Side-chain recognition between a minibinder and a ribonuclease P protein

The target is the ribonuclease P protein component from Pseudobdellovibrionaceae.

Target sequence: MANKVYPLKRSSNFKEAALGGKKQRLSSWITLHIVDSVDTKNYFGITASGKVGNAVIRNKLKRWVRNCVRTEIWPEKLQSKTIVFVFRPQAKESFYYDLKFKEFLELYQKI

Starting minibinder: MTKEELRREYAAIIEEISSVIDTINVGIAFYKMIHKNSEDEEEAEEARRRYKSLEREHDALYRLLMAFHRLKDAA

Computed backbone of the complex, before any changes:
């Protein structure tokens, strides 16, 4: 059964995720910030700084998150949660350019 | 200190800096959302000043992060 997940549009949930939410390190390049939703709905947000890559790279990563949220099962442990996907800058400039969607998908499925 | 111990220390520092940068990035996203969406001109301008300040902090920590990556790679 597909669970409805909304893009995060209100600032209150970002602030709570920044100030006291649970962090889950998925890998060296992505961390989740997890907070209880203010309602019973599922929300997601995405952040990728300019140090992660140019606009093409950042938009690619955001598209990957949106695709997984839309097509994959939202984990039961994340029901009624607000999640921020935080992409980390990497030392190797080509890291995100060379990265494939399958690598992100595998991490998403381990949540 | 052995090379392996030194690399492990650098990796721990890198993770600590990365954790702070993660929090800063969420804060930047928060204030950018306010700046974009607020109908209150003063609130929008204050949000802009705040995320610009956070961007400067991010950039300073980013330079430090890259320095430790270079140290770890050289060890």
């Amino acid at each position: 059964m597909a669970n409805k997940v909304y893009p995060l549009k209100r600032s209150s949930n970002f602030k709570e995720a920044a100030l006291g939410g649970k962090k889950q390190r998925l890998s060296s390049w992505i961390t989740l910030h997890i907070v209880d939703s203010v309602d019973t709905k599922n929300y997601f947000g995405i952040t990728a700084s300019g140090k992660v890559g140019n606009a093409v790279i950042r938009n690619k990563l955001k598209r990957w998150v949106r695709n997984c949220v839309r097509t994959e099962i939202w984990p039961e442990k994340l029901q009624s949660k607000t999640i921020v996907f935080v992409f980390r800058p990497q030392a190797k400039e080509s890291f995100y350019y060379d990265l494939k969607f399958k690598e992100f998908l595998e991490l998403y499925q381990k949540i | 200190m052995t090379k392996e111990e030194l690399r492990r220390e650098y990796a721990a520092i890198i993770e600590e800096i990365s954790s702070v940068i993660d929090t800063i990035n969420v804060g930047i996203a928060f204030y950018k959302m306010i700046h974009k969406n607020s109908e209150d001109e003063e609130e929008a301008e204050e949000a802009r000043r705040r995320y610009k300040s956070l961007e400067r902090e991010h950039d300073a920590l980013y330079r430090l992060l890259m320095a430790f990556h270079r140290l770890k790679d050289a060890a």

All structures and outcomes here are computed, so each verdict rests on a prediction and not on an assay.

1. The first candidate carries D22W, in helix 1 of the binder. The original aspartate hydrogen-bonds to target T31, rests against V86 and R88, and forms a salt bridge with R88. Under D22W, predicted affinity moves sharply downward. No reliable bound arrangement emerges, probably because an indole cannot supply the carboxylate's polar interactions. D22 stays.

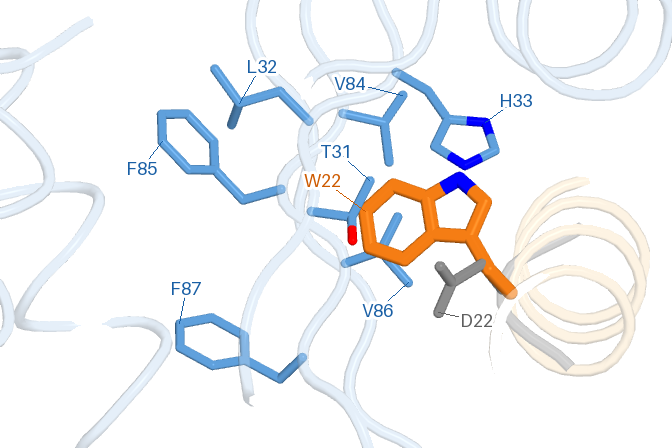
D22W laid onto the earlier design's pose near target T31, H33 and V86, with the old side chain gray, the new one orange and target residues blue. In every panel, a dashed line is a polar contact in that particular model; only those that persist from model to model count as bonds in the text.

2. V26Y enlarges a helix 1 valine that nestles among target A17, A18, H33 and V84. The variant is expected to lose much of its affinity. Its position on the target becomes uncertain, which suggests that this patch has too little room for an aromatic ring. V26 is retained.

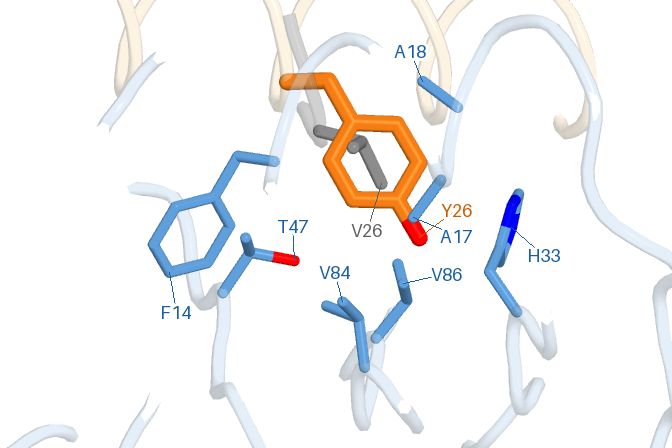
V26Y with target A17, A18, H33 and V84.

3. M33E puts an acid in place of a helix 1 methionine lying against target K9, R10, S11 and F14. Modelled binding deteriorates. The glutamate only grazes K9, so despite the basic residues nearby, this site appears to favor nonpolar packing over an opposite charge. The mutation is dropped.

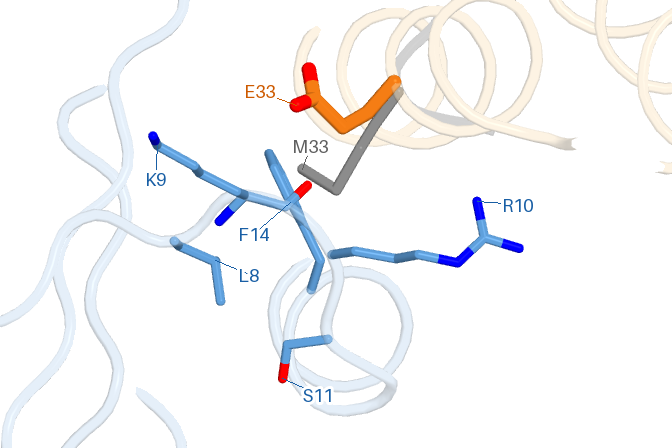
M33E beside target K9, R10, S11 and F14.

4. Y62I alters helix 2, where the tyrosine leans on target K51 and P89. The variant is predicted to perform far worse than the best design so far. It cannot be placed with confidence, perhaps because a short, branched side chain fails to span the surface that the ring covers. Y62 remains.

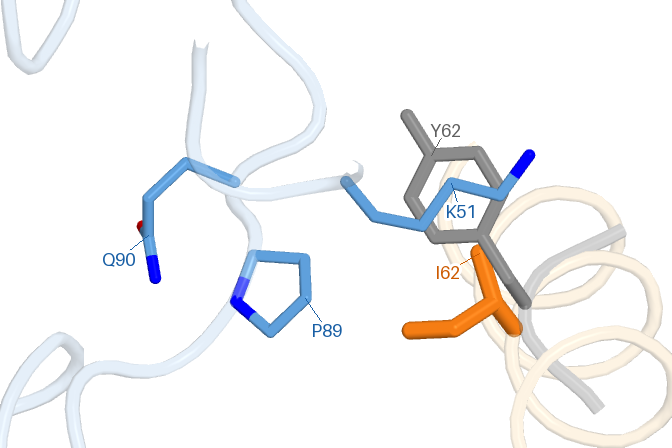
Y62I near target K51, P89 and Q90.

5. E15D shortens a helix 1 glutamate that forms salt bridges with target R25 and R88. With this mutation, computed affinity falls. The aspartate pairs with R25 alone in this model. Since the charge is unchanged, its shorter reach is the likely cause, and E15 is kept.

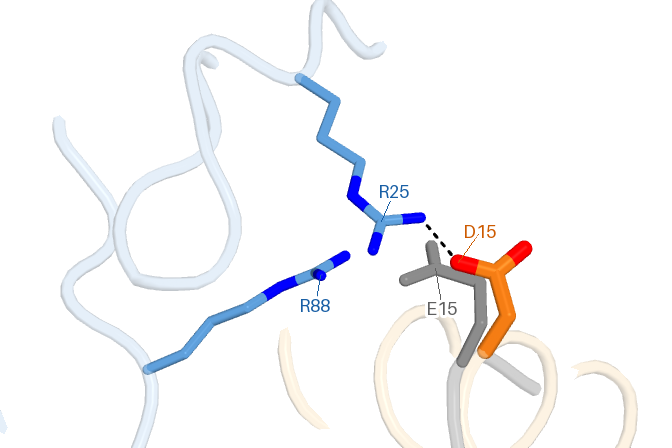
E15D with target R25 and R88.

6. M66Y replaces a helix 2 methionine that touches A91 in a target loop. The variant is predicted to suffer a large loss of affinity. There is no dependable complex from which to read a cause, though a rigid ring may fit poorly where a flexible chain can adapt. M66 stays.

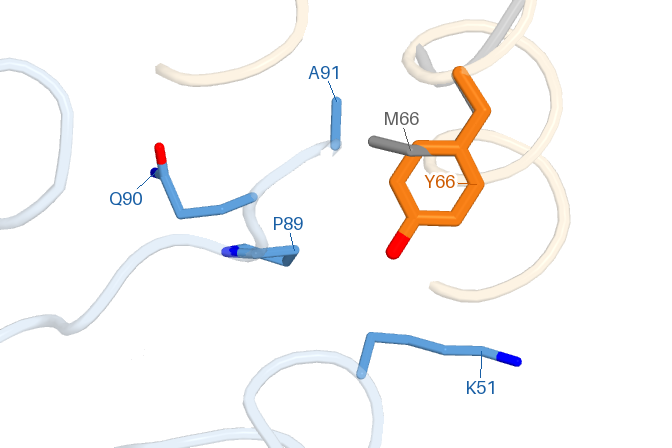
M66Y laid onto the earlier design's pose, near target P89, Q90 and A91.

7. D22H exchanges the binder aspartate that engages target T31, V86 and R88 for histidine. Predicted binding deteriorates severely, and the complex is again poorly defined. Histidine is smaller than tryptophan and can accept hydrogen bonds, but it too lacks the negative charge that R88 presumably calls for. The aspartate is retained.

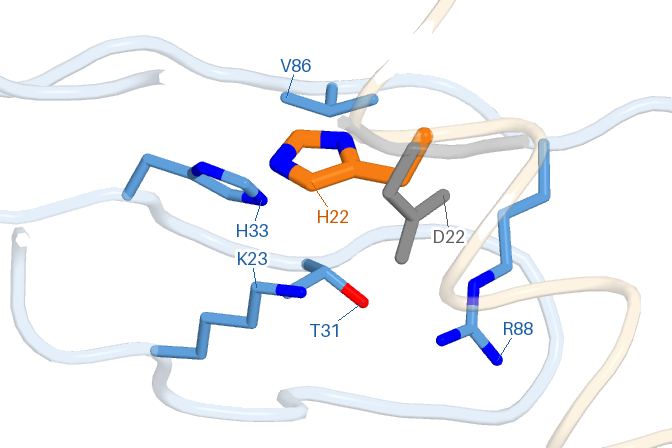
D22H laid onto the earlier design's pose, among target T31, V86 and R88.

8. V26M lengthens the binder valine seated against target A17, A18, H33 and V84. In the prediction, this candidate performs worse than the best design so far. Methionine trades A17 for V86, while two hydrogen bonds disappear: binder D22 to target T31, and binder T23 to target K23. The extra bulk plausibly disturbs the seating of helix 1, so valine remains.

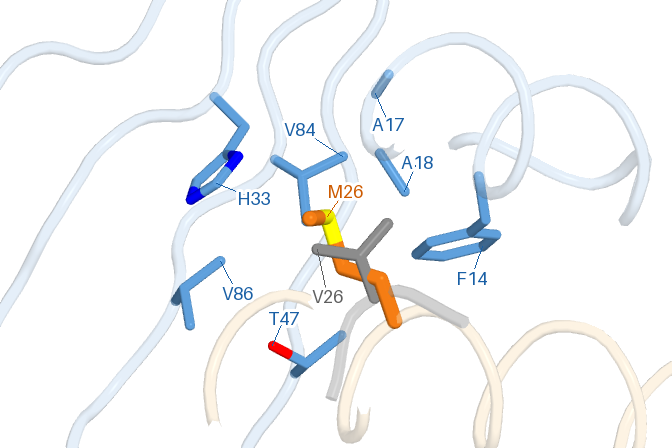
V26M amid target A17, A18, H33, V84 and V86.

9. E15W substitutes tryptophan for the binder glutamate that bridges target R25 and R88. Under E15W, modelled affinity drops steeply. No convincing docked structure results. Although an indole can stack on arginine, that is apparently no substitute for charge pairing here, and the mutation is set aside.

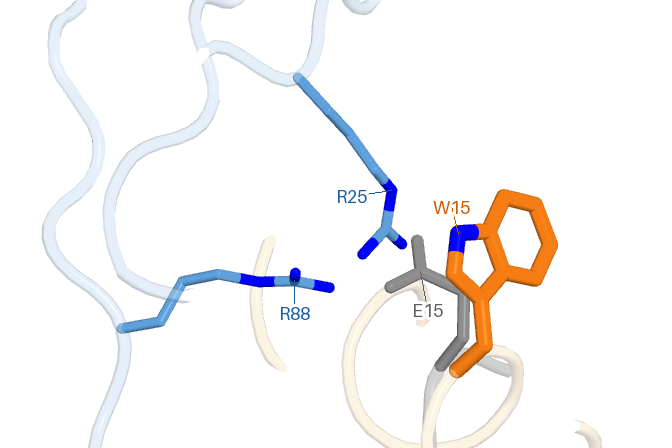
E15W beside target R25 and R88.

10. E15R reverses the charge of the same glutamate, the partner of target R25 and R88. The variant is expected to lose a great deal of affinity. Its binding mode is unresolved, and repulsion among three arginines is a reasonable explanation. The starting sequence is still the best design so far.

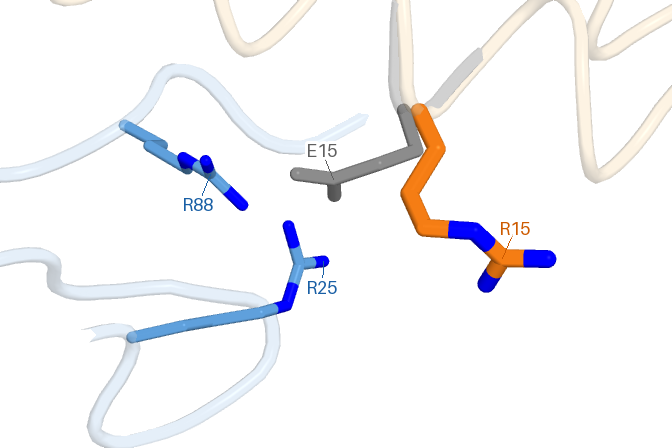
E15R with target R25 and R88.

11. H69F changes a histidine near the end of helix 2 that contacts target A91. Predicted binding improves greatly. Phenylalanine covers both Q90 and A91, and a less polar ring probably suits this loop better. Helix 1 adjusts too: binder E15 settles against target R25, binder F30 meets target E16, and binder Y31 hydrogen-bonds to that glutamate. Meanwhile binder V26 leaves target A18, and binder A29 and M33 leave target F14. Part of the benefit may therefore come from this wider reseating. H69F is carried forward.

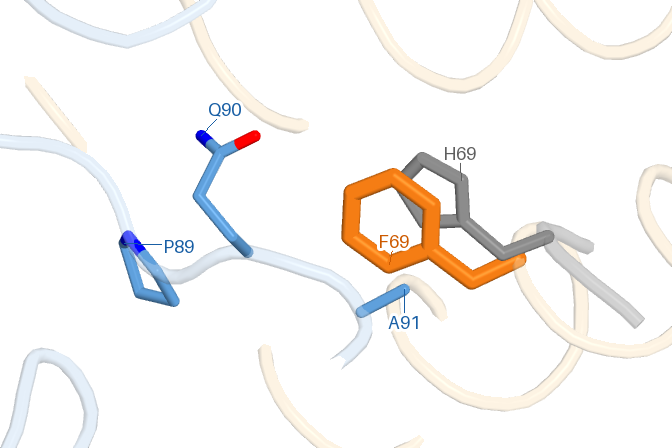
H69F alongside target P89, Q90 and A91.

12. D22A, made in the design that now contains F69, trims the aspartate that contacts target T31, V86 and R88. The variant is computed to perform far worse than the best design so far. Alanine keeps only V86, binder S18 parts from target R88, and packing shifts around binder V26, A29 and F30. With small and large replacements faring alike, the missing carboxylate is the likeliest common cause. D22 stays.

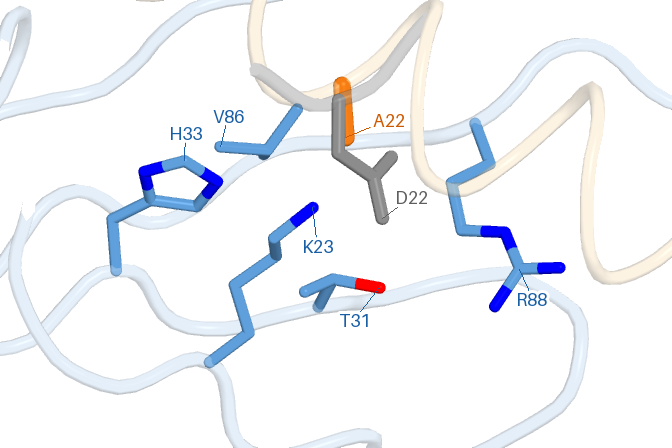
D22A among target T31, V86 and R88.

13. E15D is now tested alongside F69, where the binder glutamate lies against target R25 and forms salt bridges with R25 and R88. Predicted affinity moves downward. This time aspartate holds both salt bridges but gives up the packing against R25. The two aspartate candidates together suggest that glutamate's extra methylene allows a fuller engagement of the arginines. E15 is retained.

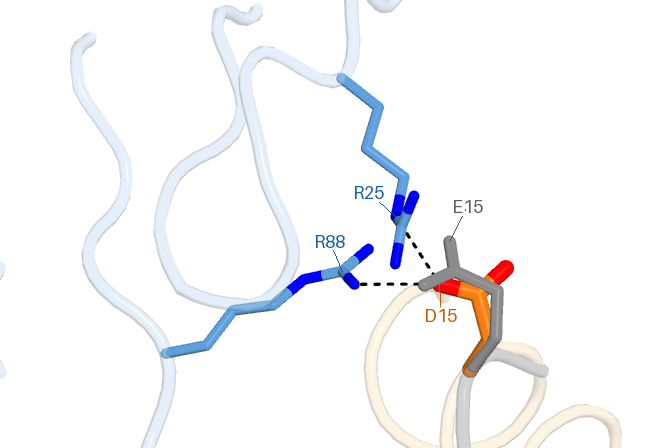
E15D near target R25 and R88.

14. M33I introduces a branched side chain where the binder methionine now touches target K9, R10 and S11. The variant is expected to keep roughly the affinity of the best design so far. Isoleucine contacts target L8, R10 and S11, and binder H58 gains a hydrogen bond to target S49. A nonpolar residue of similar size seems to serve equally well, but with no clear advantage it is not adopted.

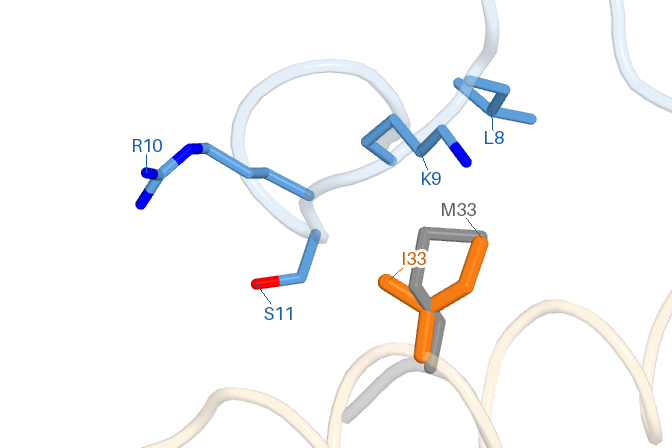
M33I with target L8, K9, R10 and S11.

15. E39D shortens a glutamate in the binder's connecting loop, which has no lasting contact with the target. Modelled binding remains comparable. The aspartate also stays clear of the target, which probably explains the tolerance. Elsewhere, binder F30 picks up target S11 and binder E15 loses its packing against target R25. E39 is left in place.

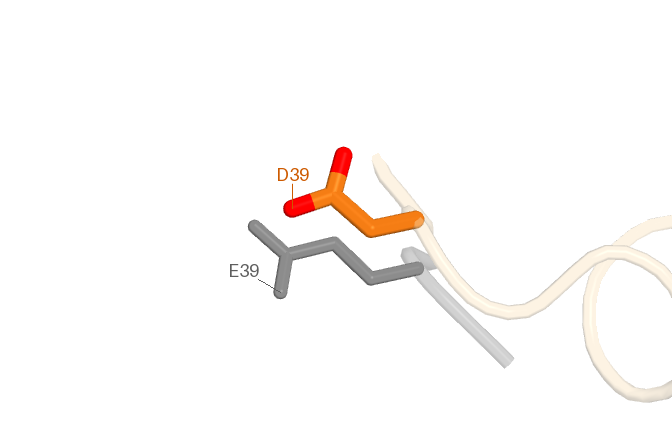
E39D, with no target residue close enough to be drawn.

16. M33W places a large ring where the binder methionine meets target K9, R10 and S11. This candidate is predicted to perform worse than the best design so far. Tryptophan touches K9 and S11 and hydrogen-bonds to the K9 backbone, but loses R10. Binder V26 also separates from target V84, and target E16 loses both its packing with binder F30 and its hydrogen bond to binder Y31. Accommodating the ring seems to cost more than the new bond returns, and M33 stays.

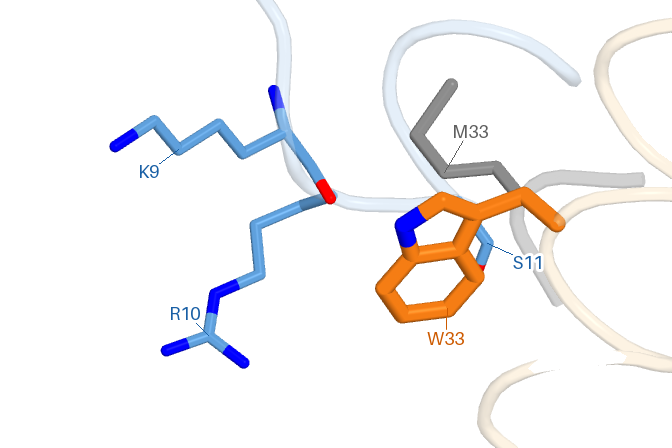
M33W beside target K9, R10 and S11.

17. H58D puts an acid in place of a helix 2 histidine that rests against target K51. Under H58D, predicted affinity moves upward. The aspartate forms a salt bridge with K51, and the neighboring binder residue D59 gains one as well. Two carboxylates probably complement the lysine better than contact with a largely neutral ring does. The mutation is kept.

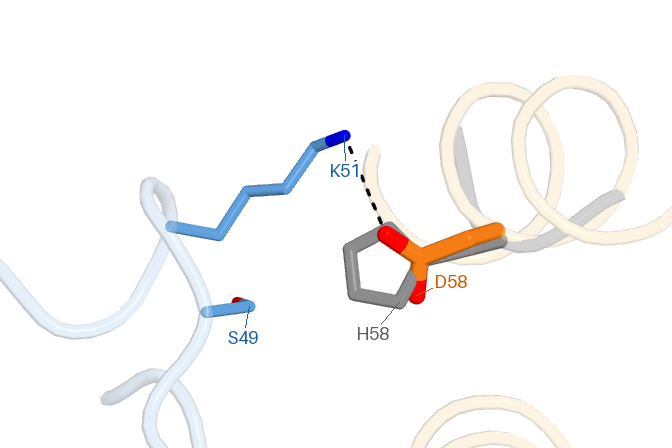
H58D with target S49 and K51.

The best design overall is H69F+H58D. It is predicted to bind far better than the starting design, and its interface is modelled with confidence.

Final sequence: MTKEELRREYAAIIEEISSVIDTINVGIAFYKMIHKNSEDEEEAEEARRRYKSLEREDDALYRLLMAFFRLKDAA

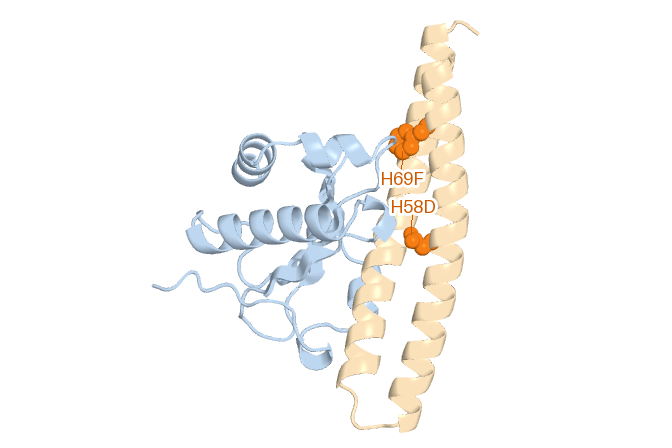
The whole final complex, with the target pale blue, the binder pale orange and the side chains that differ from the start as orange spheres.

The predictions favor a binder that meets this target's basic residues with well-placed acids. On helix 1, D22 serves target T31 and R88, and E15 offers both the charge and the length for target R25 and R88. On helix 2, D58 and D59 pair with target K51. The final model adds polar links that no mutation tests directly, from binder S19 and T23 to target K23 and from binder Y31 and R50 to target E16.

Around these charges, the predictions favor packing residues matched in size to their sites: a compact valine at binder position 26 against target H33 and V84, methionine or isoleucine at 33 beside target R10, and tyrosine at 62 and phenylalanine at 69 along the target loop from P89 to A91. They disfavor removing the acid at binder position 22, shortening, neutralizing or reversing the one at 15, adding bulk at 26, and placing glutamate or tryptophan at 33, isoleucine at 62 or tyrosine at 66.